# Substitutions in a nanobody against a Treponema ACT domain-containing protein

The target was an ACT domain-containing protein from Treponema.

Target sequence: MTIKQISIFIENRKNALSELTNVLAEHKINIRTLSIADTSDFGIARIIVDNPEQVQAALERSAYIVKVTPVIAVEIPDEAGSLNRILKILADNNRNVEYMYGFTGHKSGTAYMIIRCTDVAETERILDANGIRMASQDELLKC

Starting nanobody, numbered sequentially along the chain: QVQLQESGGGLVQAGGSLRLSCAASGNLSSIFTVGWYRQAPGKEREFVAAINTAGITSYADSVKGRFTISRDNAKNTVYLQMNSLKPEDTAVYYCASLGGDYWGQGTQVTVSS

The two are predicted to dock like this:
Amino acid sequence: MTIKQISIFIENRKNALSELTNVLAEHKINIRTLSIADTSDFGIARIIVDNPEQVQAALERSAYIVKVTPVIAVEIPDEAGSLNRILKILADNNRNVEYMYGFTGHKSGTAYMIIRCTDVAETERILDANGIRMASQDELLKC
Amino acid sequence: QVQLQESGGGLVQAGGSLRLSCAASGNLSSIFTVGWYRQAPGKEREFVAAINTAGITSYADSVKGRFTISRDNAKNTVYLQMNSLKPEDTAVYYCASLGGDYWGQGTQVTVSS
């Protein structure tokens, strides 16, 4: 159940993030979650949105560089150790996790983890085989 | 505060090539990402390509494989190499800074059949 993440390249300068969020607000873009990563040369805003293709087009019209990145959304059960179990499954199966970040669904307060890895299809198969629930794009849109 | 000036437009036969330049001047501490846009008569302005200071690029689907954006940071200049030109590429081409705060005056590209 591959999720389409919008990765937005932002500049390492004052107010870069506030300028981006102003553009998102002007287009009335609903953001389900946001993560910021900083590299030595630039920043990356990672967002999950309802209409990723429309969002990409709108941002490109404002001269943002945008990539659509496939990611996995896993459900984190409300039990102690749930995240550790998921991380152990990934480690035991030699999955290269490039980054991850969490968010909470509005409807039930369900916790999710967004996971970026290099082999999305195999990672999904491994997680499914170990009983880990993954959200589809449609489920996140209704969440 | 920042000025963008396009150059390199002109008349070219279909299948030909042009290279556009976007020279930036003024208070350049705020310019890192430059995009190219185009507007044909009676049509809305459309995105063509963009490049940031790290050399990361994006292209509209209609130009992928034919156009190449590049930059020379020492000259504060961004280039658009346009190959395999088609009559549909006929437009005024503009460069713009990130967020659309600064726009050049435009350069005409005309592709004859």

All structures and outcomes described here are computational predictions about the binding interface, not measurements.

## S58M

The nanobody's S58, in CDR2, formed a hydrogen bond with target E60. Replacing it with methionine was predicted to be deleterious. The variant could not be placed reliably on the target, perhaps because methionine is larger and has no hydroxyl to offer the carboxylate.

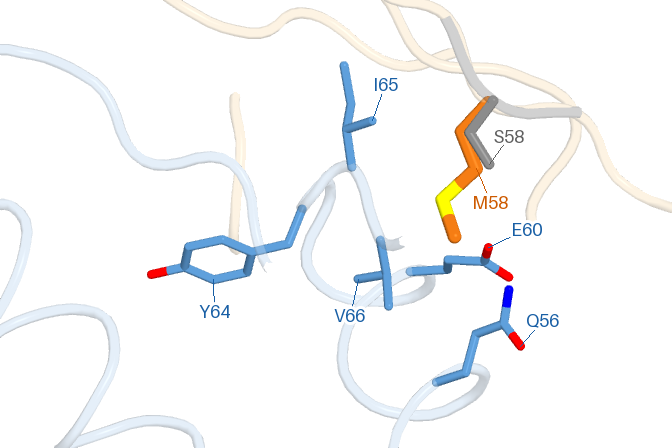
S58M is overlaid on the earlier pose near target E60 and I65, with the old side chain gray, the new one orange and target residues blue. In every panel, a dashed line is a polar contact in that particular model; the text follows the consensus of the predictions, so the two can differ.

## F32Q, I51T, L98E and G99D

In the nanobody, F32 lay against target E11 and R13, with a backbone hydrogen bond to E11, while I51 grazed target I65. In CDR3, L98 contacted target E11, A63 and Y64, and G99 made a backbone hydrogen bond with target S62.

The combination was predicted to be strongly deleterious, and no dependable pose emerged. Losing nonpolar surface and adding acidic groups near target E11 may both have contributed.

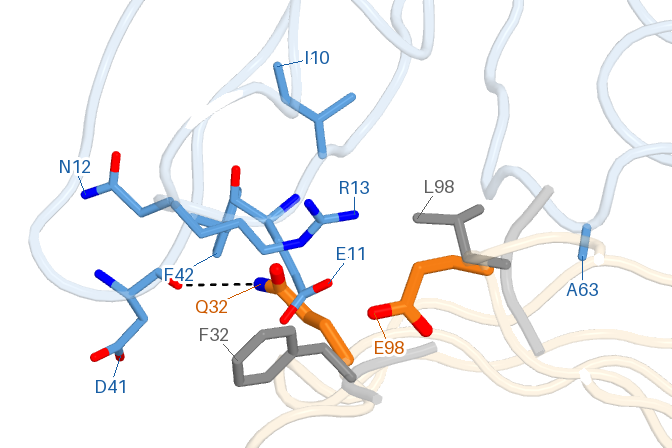
L98E and F32Q are shown with target E11, R13, F42 and A63.

## S58T

Threonine replaced the nanobody serine that bonded to target E60. This substitution was predicted to be deleterious, leaving the pose uncertain. Threonine retains a hydroxyl, so its extra methyl group may have been the difficulty.

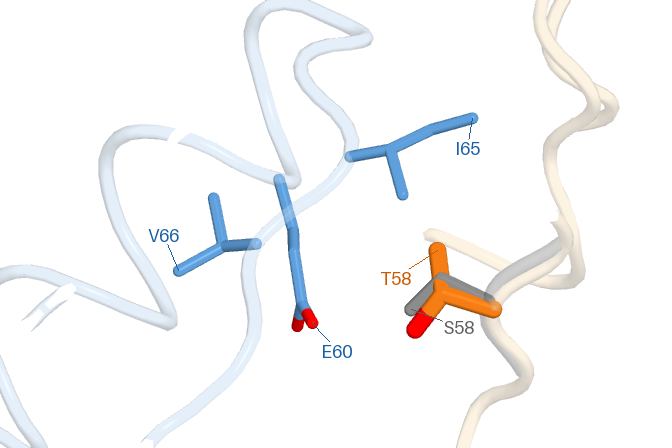
S58T is overlaid on the earlier pose beside target E60, I65 and V66.

## S58R

The same serine, the partner of target E60, became arginine. The substitution was predicted to be deleterious, with no trustworthy pose. Although arginine can pair with glutamate, it is larger than serine, as are methionine and threonine, which suggests that room was limited here.

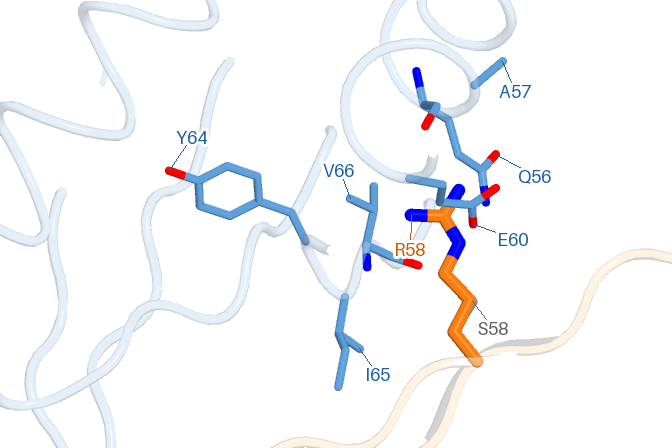
S58R is overlaid on the earlier pose near target Q56, A57 and E60.

## F32V, A50Y, T57Y and S58T

Nanobody F32 contacted target E11 and R13, and A50 brushed target I65. The backbone of nanobody T57 bonded to target K67, and S58 bonded to target E60.

Together these substitutions were predicted to be highly deleterious, and the complex could not be modelled with confidence. S58T had been unfavorable alone, but the contributions of the others could not be separated.

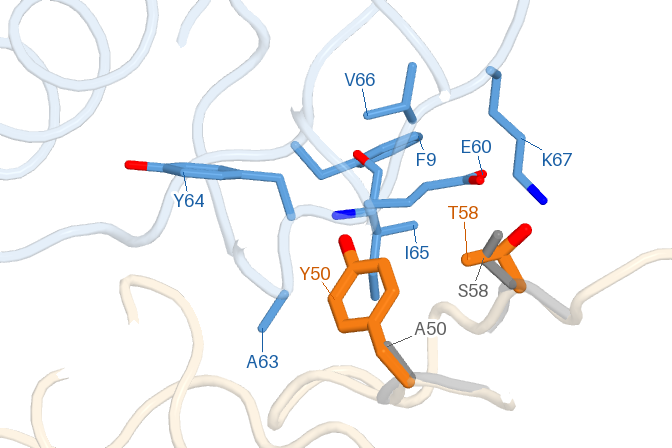
S58T and A50Y are overlaid on the earlier pose near target E60, A63 and I65.

## S30Y, T33R, I51M and N52F

Nanobody T33 hydrogen-bonded to target E11 through both backbone and side chain and, like N52, rested on target I65. Nanobody S30 and I51 made only glancing contact with target R13 and I65, respectively.

This variant was predicted to be deleterious. Its pose was unreliable, possibly because the bulkier side chains crowded the surface around target I65.

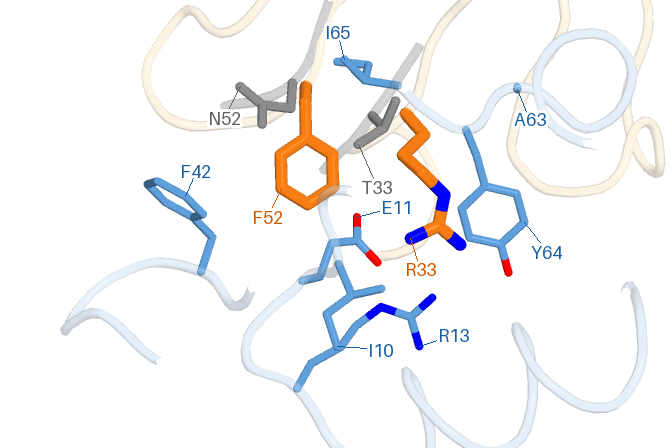
T33R and N52F are shown with target E11, F42 and I65.

## D101R

D101, in the nanobody's CDR3, had no persistent contact with the target. Arginine here was predicted to be beneficial, and the variant became the best design so far.

The new R101 lay near target R13, a like charge, which does not explain the gain. Elsewhere, nanobody F32 gained contacts with target I10 and F42, while T33 lost its side-chain hydrogen bond to target E11. The benefit may therefore have been indirect, through better burial of the F32 ring.

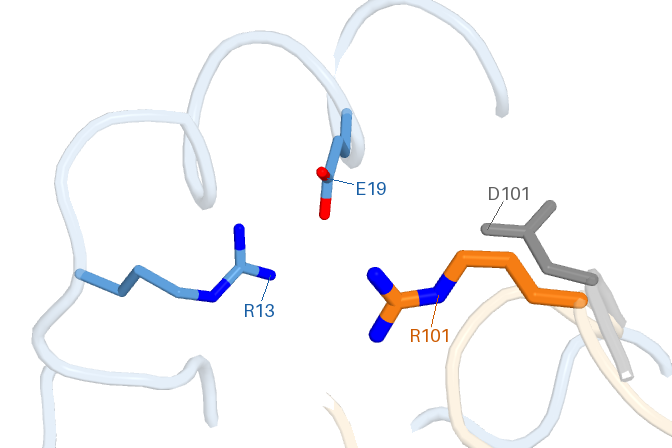
D101R is shown with target R13 and E19.

## S58T, S97T, G99S and G100A

In the D101R design, nanobody S58 only skimmed target E60 and I65 to K67, and S97 skimmed target S62 and A63. Nanobody G99 and G100 both made backbone hydrogen bonds with target S62.

These substitutions were predicted to be strongly deleterious, yielding no reliable pose. Replacing both glycines may have restricted the loop's backbone, although S58T was also present.

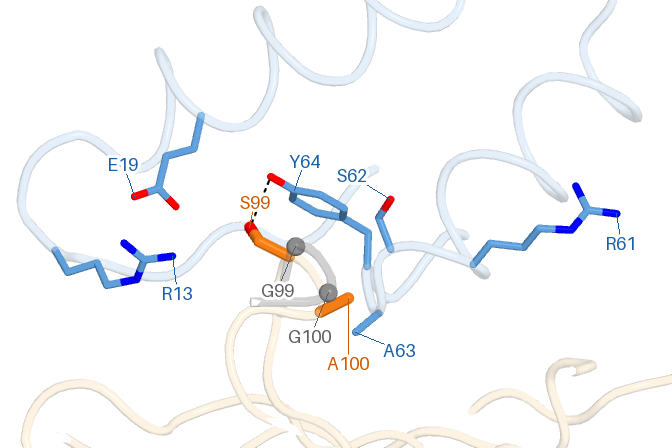
G99S and G100A are shown with target R61, S62 and A63.

## A54G

Nanobody A54 rested against target F42. Trimming it to glycine was predicted to be deleterious. G54 kept no lasting target contact, suggesting that even a methyl group against this aromatic ring was useful.

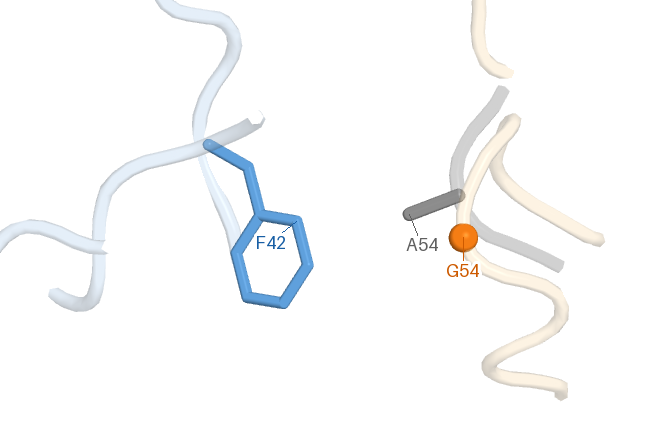
A54G is shown with target F42.

## T57F

Nanobody T57 bonded to target K67 through its backbone. Phenylalanine was predicted to be neutral and was not retained at this stage. The bond persisted, as might be expected of an interaction that does not involve the side chain.

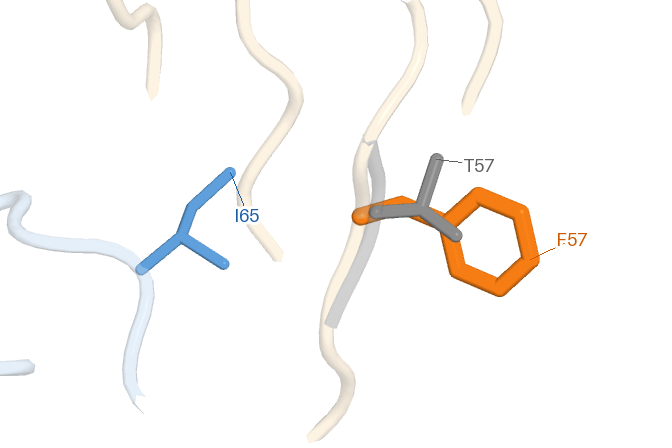
T57F is shown with target I65.

## F32G, N52Q, S58T and R101Y

Nanobody F32 now lay against target I10, E11 and F42, and N52 against target I65. Nanobody S58 lightly touched the region around target E60, and R101 sat near target R13.

The set was predicted to be severely deleterious, with no credible pose. Removing the F32 ring is a plausible cause, but the variant also carried S58T and gave up the favorable arginine.

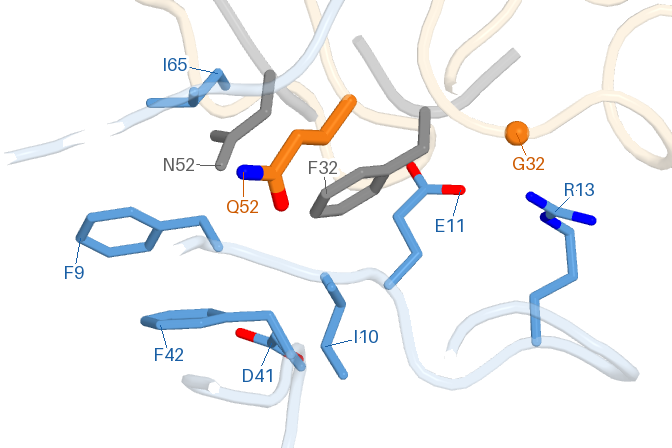
F32G and N52Q are shown with target I10, E11, F42 and I65.

## S29A

S29, in the nanobody's CDR1, made only marginal contact with target E11. Alanine was predicted to be neutral, so the best design so far was unchanged. A29 had no stable target contact, consistent with a peripheral position.

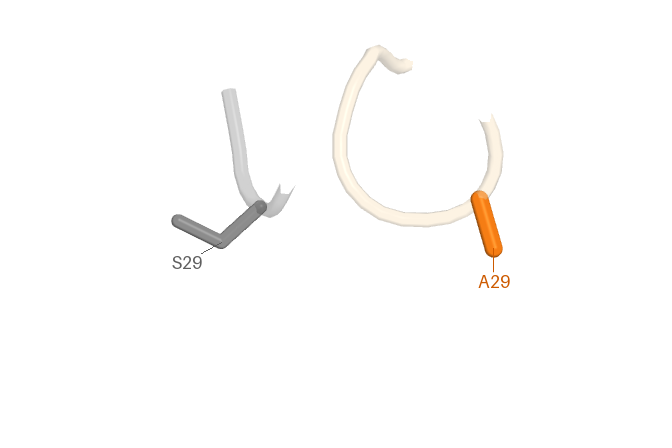
S29A is shown with the earlier nanobody overlaid on the new pose and no target residue close enough to draw.

## S29A, A50L, T57F and G100L

Nanobody S29 grazed target E11, and A50 by now rested on target I65. The backbones of nanobody T57 and G100 bonded to target K67 and S62, respectively. This combination was predicted to be beneficial, and all four substitutions joined D101R in the best design so far.

L50 reached target A63 as well as I65, and L100 lay against target S62 in place of the backbone bond. F57 kept its bond, and A29 made no steady contact. Since S29A and T57F had each been neutral, added packing by one or both leucines was the likeliest explanation.

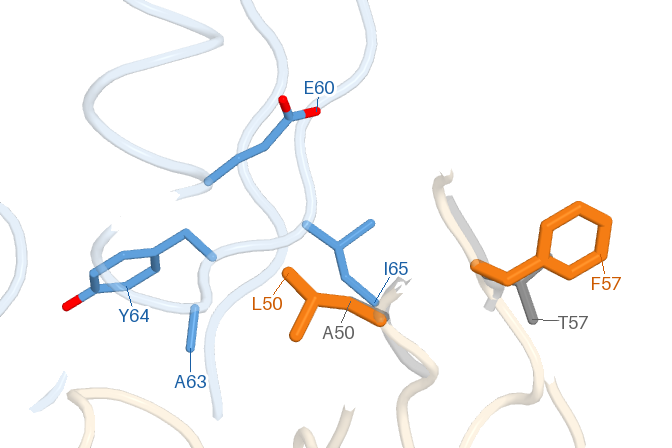
A50L and T57F are shown with target E60, A63 and I65.

## T33S, L50A, G99A and L100K

Nanobody T33 contacted target I65, and L50 spanned target A63 and I65. Nanobody G99 bonded through its backbone to target S62, which L100 also touched. Changing them together was predicted to be deleterious.

S33 gained a hydrogen bond to the backbone of target A63, but A50 reached only I65, and neither A99 nor K100 held a target contact. Nanobody Y37 also lost its packing against target A63. The new bond apparently could not offset these losses.

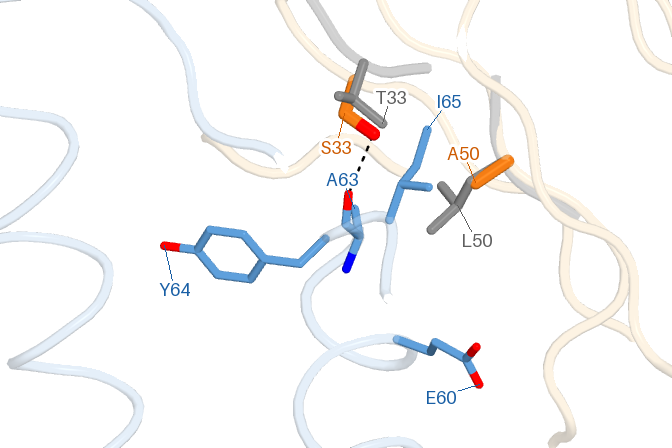
L50A and T33S are shown with target A63, Y64 and I65.

## S97G

Nanobody S97, at the base of CDR3, just brushed target A63. Glycine was predicted to be beneficial and was carried into the best design so far.

G97 still only brushed A63, while nanobody Y37 lost its packing against that residue and G99 lost its backbone bond to target S62. The contacts do not explain the gain, though glycine may have eased the loop's conformation.

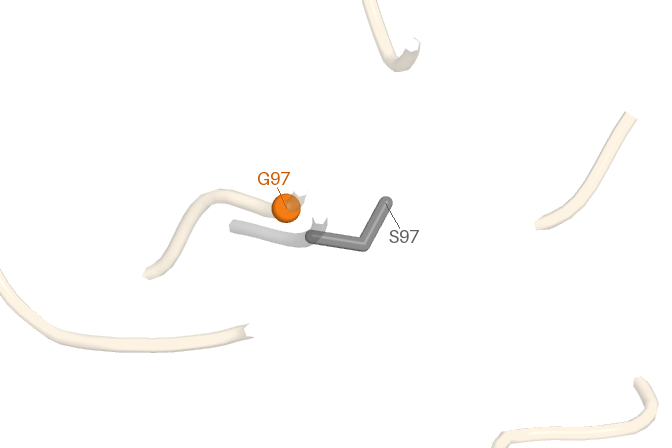
S97G is shown with no target residue close enough to draw.

## I56V

Nanobody I56 lay against target F9 and F42. Shortening it to valine was predicted to be neutral, and isoleucine was kept. V56 touched both rings, so the extra carbon seemed dispensable.

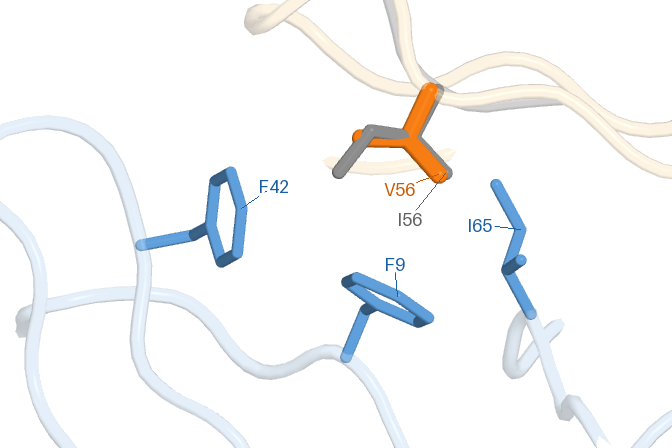
I56V is shown with target F9, F42 and I65.

## The final design

The best design overall carried S29A, A50L, T57F, S97G, G100L and D101R. It was predicted to be much better than the starting nanobody, with a confidently modelled interface.

Final sequence: QVQLQESGGGLVQAGGSLRLSCAASGNLASIFTVGWYRQAPGKEREFVALINTAGIFSYADSVKGRFTISRDNAKNTVYLQMNSLKPEDTAVYYCAGLGLRYWGQGTQVTVSS

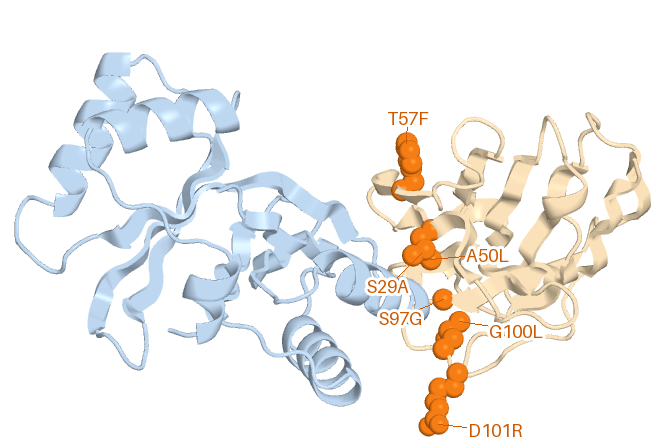
The final complex is shown with the target pale blue, the nanobody pale orange and the substituted side chains as orange spheres.

## What the target wants from a binder

The predictions favored nonpolar coverage of two neighboring patches. On the first, the nanobody's aromatic F32 lay against target F9, I10, E11 and F42. It was supported by A54, whose methyl group met target F42, and by isoleucine or valine at 56, which touched both target phenylalanines. On the second, nanobody T33, L50 and N52 surrounded target I65, while the leucines at 50 and 98 covered target A63 and Y64.

The nanobody's framework also contributed. Y37 hydrogen-bonded to the backbone of target E60 and A63 and rested on R61, and F47 lay against target E60. Neither was varied, so their importance is inferred from contacts alone.

In CDR3, the predictions favored glycine at 97 and arginine at 101, probably for indirect reasons, and leucine at 100 as part of a combination. Nanobody positions 29 and 57 tolerated the changes tried. The predictions argued against enlarging S58 or removing the methyl group of A54. Variants that replaced F32, T33, N52, L98 or G99 also fared worse, although those positions were only ever changed alongside others.